# Designing a minibinder against molybdopterin adenylyltransferase

The target is a bacterial molybdopterin adenylyltransferase, an enzyme of molybdenum cofactor biosynthesis. The site is formed largely by loops and neighbouring helices, with a mix of nonpolar and charged residues.

Target sequence: MSQSQPRAAIVTVSDRASRGEYEDRGGPGCEDYLRGVVTSPLEITRHIIPDGRESVADTLRELVAAQADLILVTGGTGPAPRDETPEGCFDVIEKELAGFGEEMRRASLREVPTAILSRQSAGIAGQSLIIMVPGKPSAIATCLDAVFAAVPYCLDLIGAAYLETDPARIAAFRPKAK

Starting binder, 63 residues: SVKAALQYIIYFGEGEDGEIAEEVLEKVDKGVTEEEIENFERLMEIYKDDIPYTEELIEEIKQ

In silico complex, binder last:
């Protein structure tokens, strides 16, 4: 049963975007994906924050406390020294959904061999589902296509808001009420 | 190698960098123009802390 309108937060993690040196493409890529897939009303907020473990963790704590249902985090998932997004996310995540990271990486490796260096994953914090995705819009779509079928039911199981998808785009594997 | 650096940026790059890297990669085996070389040089400066040996990579793509 529907509780309230689902709320998605999109967090771009980038020193350069936060300083206005770049036009963020990851945030709009995540938003375009959600608007193309989700058919129920959806509130989307966008956030651009600096790189860093504490920056990411502080932002995620605020979003979880504000009861965001789905949080997409784009940027900072590689192995470079400044890439600390997974560490910040895992400071907040209570239960890792490692299968999300596995499937996203598997799908990306079919297109780009350096995806093997990605440290992206997903997890649950409170009643929020947090998913780390890359910064390039086409890679975001590749990653989310690999896992989004599980997202609506995951939100149900953690007591978050009810999210519906266009079955022609993403056929959610959710038990139907009949 | 030049291709590996471009593939890194395709997946991990910010803003338009991944798309620019993809365009340069398409030309690497077909012959790069001055535009692709300038784009590659800019990418190597942006990602110099992520990608080792950027000066050598710049010389490689110019050949």

All structures and outcomes here are model predictions, and none has been checked by experiment. The starting binder has no reliable placement on the target. Each step makes substitutions in the best design so far and is compared with it.

## Step 1. Position 7

What happens on changing glutamine 7 to tyrosine, in the binder's first helix, where no contacts can yet be assigned?

Result: The predicted effect is positive, and Tyr7 is kept. It rests against target Val112, Pro113 and Thr114, with a backbone hydrogen bond to Thr114. Its broad ring probably gives the binder a foothold on this largely nonpolar patch.

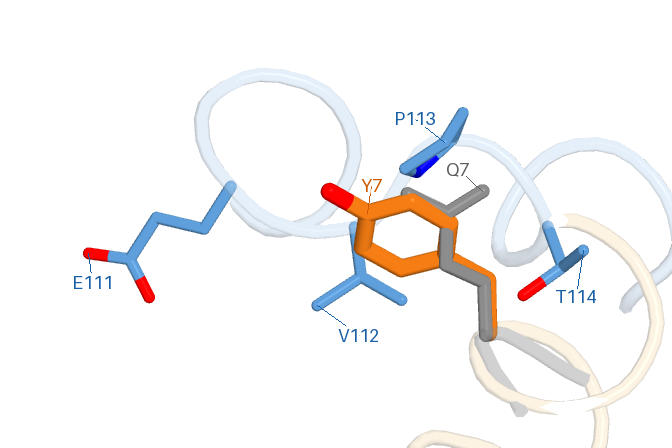
Glutamine 7 (gray) to tyrosine (orange), with target Val112, Pro113 and Thr114 (blue). Here and below, any dashes link polar atoms that lie close in one sampled model; some don't hold up in repeat predictions, and the text doesn't count them.

## Step 2. Position 15

Binder Gly15, in a loop, grazes target Tyr22, Glu23 and Arg25. What does glycine 15 to aspartate do?

Result: It is predicted to be very harmful, leaving no dependable binding position, so glycine stays. The loop may need glycine's small size or backbone freedom.

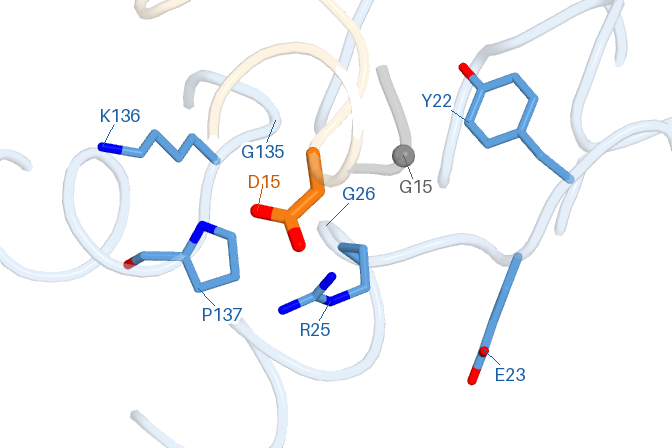
Glycine 15 to aspartate, overlaid on the earlier pose, with target Tyr22, Glu23 and Arg25.

## Step 3. Position 22

In the binder's second helix, Glu22 forms a salt bridge with target Lys136. How does glutamate 22 to asparagine fare?

Result: The variant is inferior by the score and is dropped. Asn22 makes no lasting contact, probably because a shorter, neutral side chain cannot replace the charge pair.

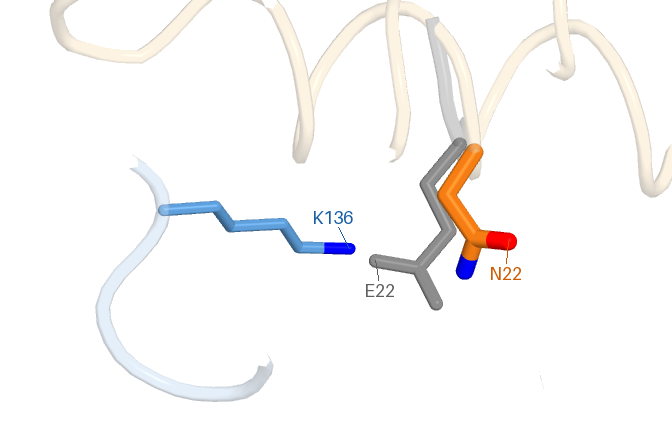
Glutamate 22 to asparagine, with target Lys136.

## Step 4. Positions 11 and 14

Tyr11, in the binder's first helix, packs around target Val112, Ala115 and Pro134 and hydrogen bonds to Ser108 and Gln120. Binder loop residue Glu14 bonds to target Ser14 and pairs with Arg16, but lies near the negative Asp51. What follows from tyrosine 11 to methionine plus glutamate 14 to arginine?

Result: The pair is predicted to be beneficial, and both carry forward. Met11 gives up the hydrogen bonds but retains most of the packing. Arg14 forms salt bridges with target Asp51 and Asp83 and bonds to the backbone of Val13, while binder Phe12 gains contact with target Thr77. Turning repulsion into attraction plausibly helps, though this step cannot apportion credit.

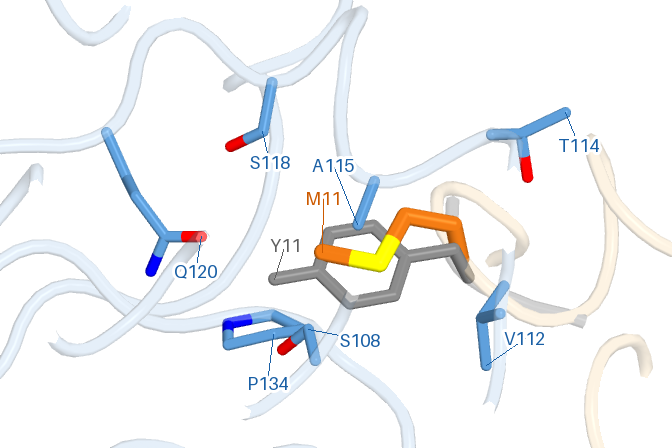
Tyrosine 11 to methionine, with target Ser108, Val112, Ala115 and Pro134.

## Step 5. Position 15

Now beside Arg14, binder Gly15 still brushes target Tyr22, Glu23 and Arg25. How does glycine 15 to aspartate do here?

Result: The predicted effect is again strongly negative, with no reliable placement, and glycine remains. A positive neighbour does not rescue aspartate, suggesting a problem of space or backbone shape.

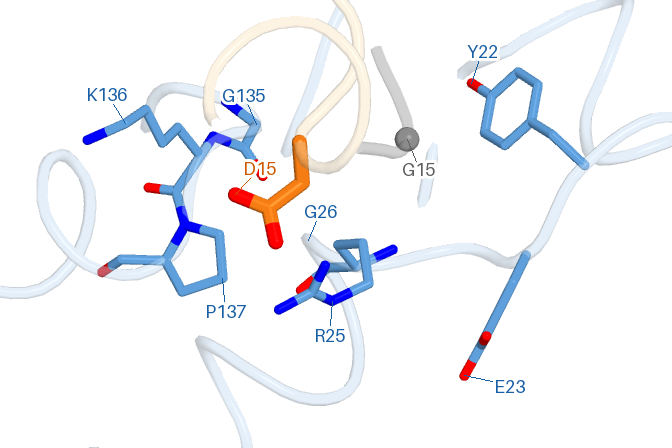
Glycine 15 to aspartate, overlaid on the earlier pose near target Tyr22, Glu23 and Arg25.

## Step 6. Positions 7, 14, 15 and 19

Binder Tyr7 lies against target Pro113, Arg14 pairs with the target's aspartates, and Gly15 skims target Glu23. Glu19, in the second helix, pairs with target Arg25. What if we change tyrosine 7 to arginine, arginine 14 to tyrosine, glycine 15 to aspartate and glutamate 19 to phenylalanine?

Result: The set is predicted to be highly deleterious and is discarded. No clear interface remains. Asp15 alone could account for that, so we learn little about the others.

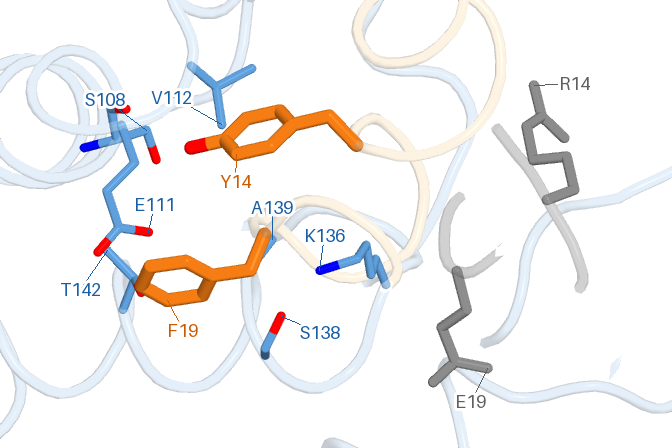
Arginine 14 to tyrosine and glutamate 19 to phenylalanine, overlaid on the earlier pose, with target Val112 and Lys136.

## Step 7. Positions 10, 16, 18 and 22

Ile10, in the binder's first helix, touches target Val112. In the second, Glu16 meets target Arg25, while Gly18 grazes and Glu22 pairs with target Lys136. What comes of isoleucine 10 to threonine, glutamate 16 to aspartate, glycine 18 to leucine and glutamate 22 to tyrosine?

Result: The variant is far inferior by the score, cannot be placed with confidence and is dropped. Losing the Lys136 salt bridge may contribute, as in step 3, as may reduced nonpolar packing at position 10 or crowding at 18.

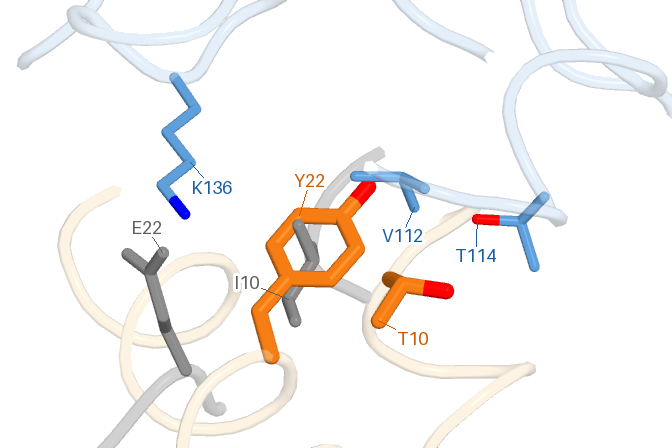
Glutamate 22 to tyrosine and isoleucine 10 to threonine, with target Val112, Thr114 and Lys136.

## Step 8. Positions 11, 14, 22 and 50

Binder Met11 covers the target's nonpolar patch, Arg14 and Glu22 make their salt bridges, and loop residue Asp50 touches target Ala80. What about methionine 11 to lysine, arginine 14 to serine, glutamate 22 to phenylalanine and aspartate 50 to tyrosine?

Result: Together they are predicted to be very harmful, and none is kept. The pose becomes uncertain, plausibly because charge pairs disappear while a charge enters nonpolar surroundings.

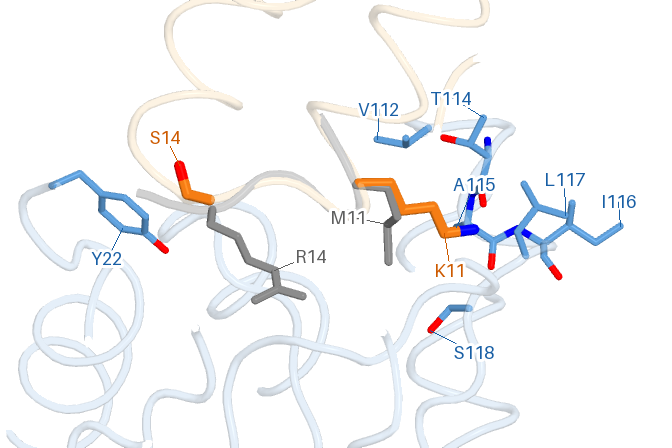
Arginine 14 to serine and methionine 11 to lysine, overlaid on the earlier pose, with target Tyr22, Val112 and Ala115.

## Step 9. Position 8

Tyr8, in the binder's first helix, only skims target Pro79, Ala80, Asp83 and Thr114. Does changing tyrosine 8 to asparagine matter?

Result: The predicted effect is negative, so tyrosine stays. Asn8 brushes just target Thr114. Such faint contacts explain little, though asparagine's poorer fit to helices may play a part.

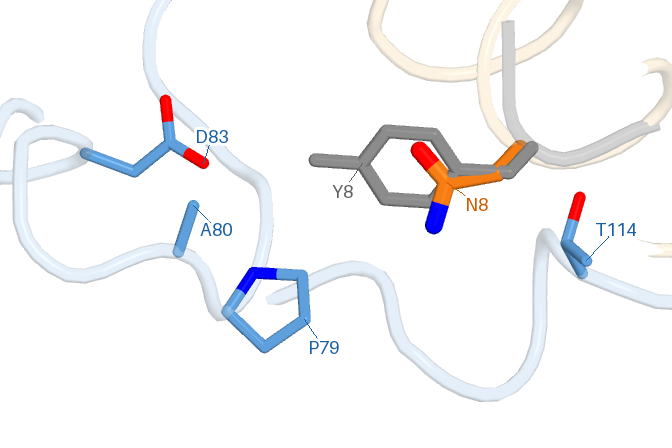
Tyrosine 8 to asparagine, with target Pro79, Ala80, Asp83 and Thr114.

## Step 10. Positions 11 and 50

Binder Met11 sits among target Ser108, Val112, Ala115 and Pro134, and binder Asp50 against target Ala80. How do methionine 11 to tyrosine and aspartate 50 to proline fare?

Result: The pair is predicted to be deleterious and is set aside. Tyr11 regains its hydrogen bonds to target Ser108 and Gln120, while Pro50 scarcely reaches target Ala80. Either substitution could be responsible, but added hydrogen bonds evidently do not guarantee improvement.

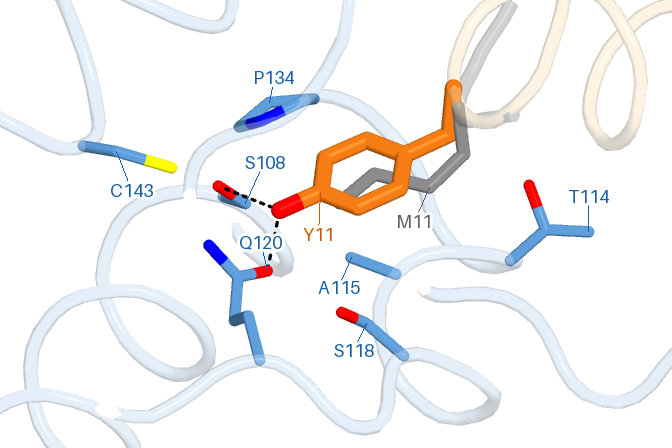
Methionine 11 to tyrosine, with target Ser108, Gln120 and Pro134.

## Step 11. Positions 17 and 50

Asp17, in the binder's second helix, pairs with target Arg16, and Asp50 still touches target Ala80. What do aspartate 17 to threonine and aspartate 50 to glutamate bring?

Result: They are predicted to be helpful, and both are kept. Thr17 meets target Tyr22, and Glu50 forms a salt bridge with target Arg82, although it nears the negative Asp83. These gains may outweigh the bonds that target Arg16 loses to binder Asp17 and Tyr47.

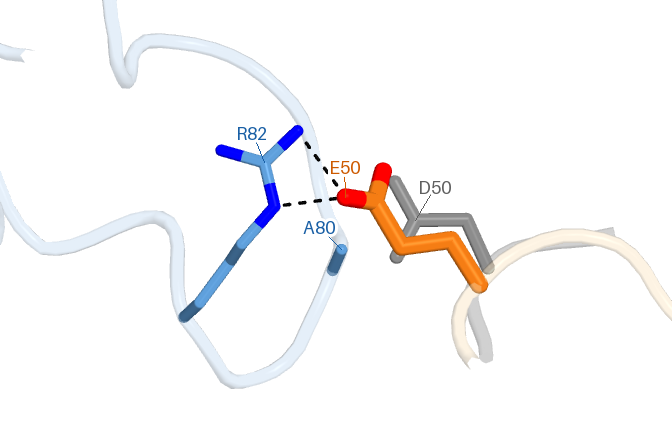
Aspartate 50 to glutamate, with target Ala80 and Arg82.

## Step 12. Positions 8, 12, 14 and 46

Binder Tyr8 grazes target Pro79, and Phe12, on the same helix, covers target Thr77 to Pro79, Leu117 and Ser118. Arg14 holds the target's aspartates, and Ile46, in the third helix, contacts target Arg16 and Tyr22. What happens with tyrosine 8 to histidine, phenylalanine 12 to glutamine, arginine 14 to glutamate and isoleucine 46 to valine?

Result: The predicted effect is strongly negative, no trustworthy pose emerges, and all are discarded. Charge reversal at position 14 and lost aromatic packing at 12 are likely contributors.

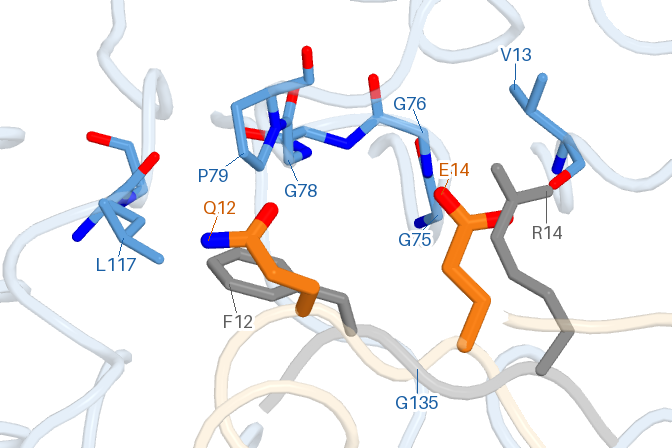
Arginine 14 to glutamate and phenylalanine 12 to glutamine, overlaid on the earlier pose, with target Val13, Thr77 and Leu117.

## Step 13. Position 46

Binder Ile46 leans on target Tyr22 and has a backbone hydrogen bond with target Arg16. What does isoleucine 46 to aspartate do?

Result: The variant is superior by the score, and Asp46 carries forward. It forms a salt bridge with Arg16 and a hydrogen bond to Tyr22 while still packing against it. The carboxylate probably supplies the acidic partner that Arg16 loses in step 11.

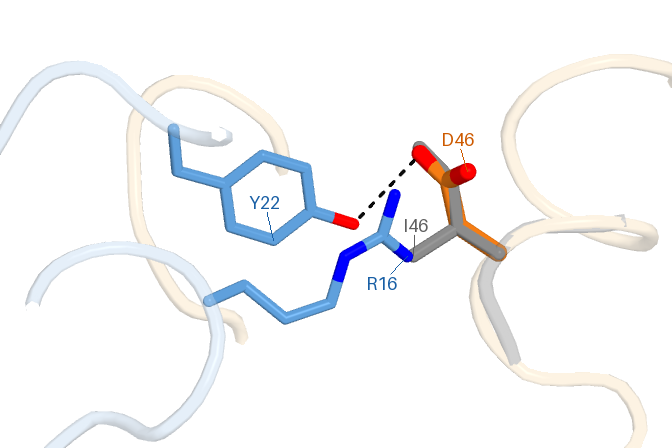
Isoleucine 46 to aspartate, with target Arg16 and Tyr22.

## Step 14. Positions 16, 23, 24 and 53

Binder Glu16 touches target Arg25 but lies near the target's like-charged Glu23. The binder's own Glu23 and Val24 (second helix) and Tyr53 (a loop) make no persistent target contact. What follows from glutamate 16 to glutamine, glutamate 23 to lysine, valine 24 to isoleucine and tyrosine 53 to glycine?

Result: The set is predicted to be beneficial, and all are kept. Gln16 hydrogen bonds to the backbone of target Glu23, the other three remain off the interface, and binder Asp46 gains packing against target Arg16. Relief of repulsion at position 16 is a plausible cause, though it is not isolated.

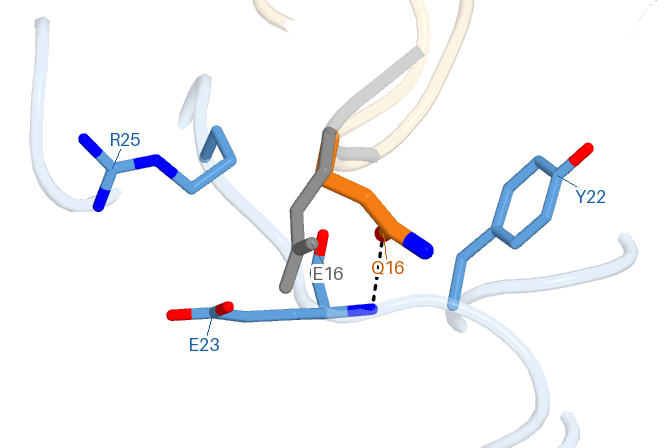
Glutamate 16 to glutamine, with target Tyr22, Glu23 and Arg25.

## Step 15. Position 11

Binder Met11 still lies against target Ser108, Val112, Ala115 and Pro134. How does methionine 11 to asparagine fare?

Result: It is predicted to be highly deleterious, leaving the binder without a clear position, so methionine stays. Both methionine and tyrosine support a pose, suggesting that asparagine is too short and polar to cover this patch.

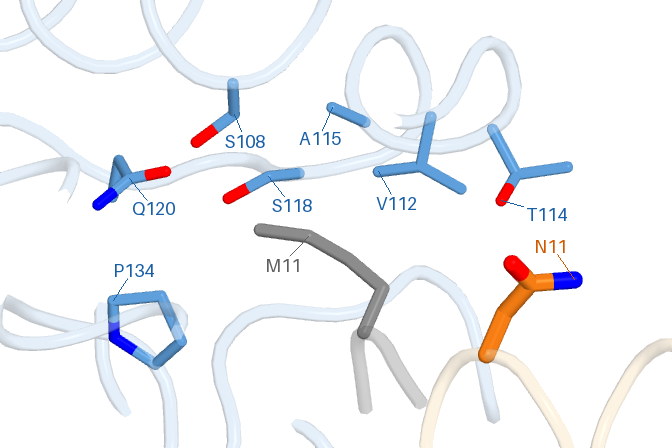
Methionine 11 to asparagine, with target Ser108, Val112, Ala115 and Pro134.

## Step 16. Positions 11 and 14

With binder Met11 on that patch and Arg14 paired with target Asp51 and Asp83, what comes of methionine 11 to lysine and arginine 14 to glutamate?

Result: The variant is far inferior by the score, lacks a reliable pose and is rejected. Lysine probably buries a charge, while glutamate would face acids. Glu14 is compatible with a pose before step 4, so it may not be the whole cause.

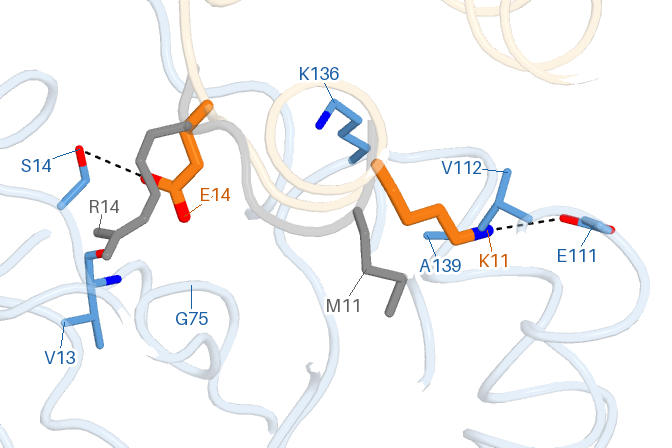
Arginine 14 to glutamate and methionine 11 to lysine, with target Val13, Ser14 and Val112.

## Step 17. Position 14

Besides its salt bridges, binder Arg14 bonds to the backbone of target Val13 and touches Tyr22 and Gly75. What does arginine 14 to phenylalanine do?

Result: It is predicted to be very harmful, and arginine is retained. Phe14 rests against target Arg16 and Tyr22 but makes none of the polar bonds, and binder Gln16, Thr17 and Asp46 also lose contacts. Arginine appears to anchor this whole region.

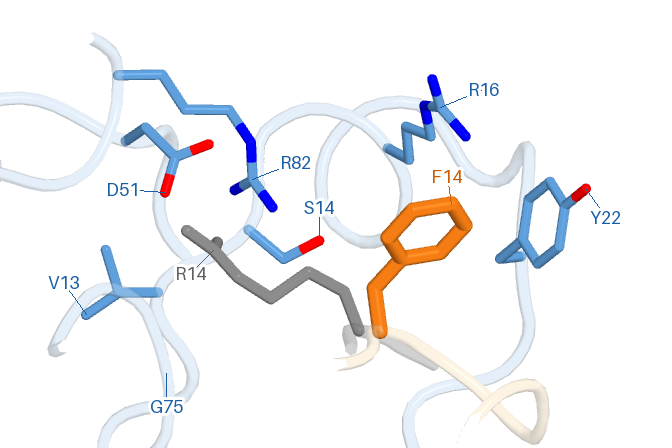
Arginine 14 to phenylalanine, with target Val13, Arg16, Tyr22 and Asp51.

## What this target wants

The best design overall comes from step 14. It is far superior to the start by the score and has a confidently predicted interface.

Final sequence: SVKAALYYIIMFGRGQTGEIAEKILEKVDKGVTEEEIENFERLMEDYKDEIPGTEELIEEIKQ

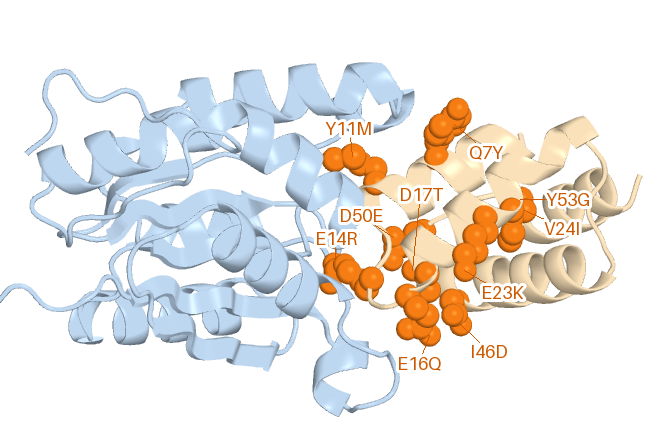
The final complex, with the target pale blue, the binder pale orange and side chains that differ from the start as orange spheres.

The predictions favor large side chains with ample nonpolar surface along the binder's first helix: Tyr7, Ile10 and Met11 around target Val112, and Phe12 against target Pro79 and Leu117. They also prefer tyrosine to asparagine at position 8.

Elsewhere they favor matched charges. Binder Arg14 pairs with target Asp51 and Asp83, binder Glu22 with target Lys136, and binder Asp46 with target Arg16, each supported by a single substitution. Binder Gln16, Thr17, Glu19 and Glu50 add contacts whose individual worth is less certain.

The predictions argue against aspartate in place of Gly15, a short polar residue at position 11, and removing the positive charge at 14 or the negative charge at 22.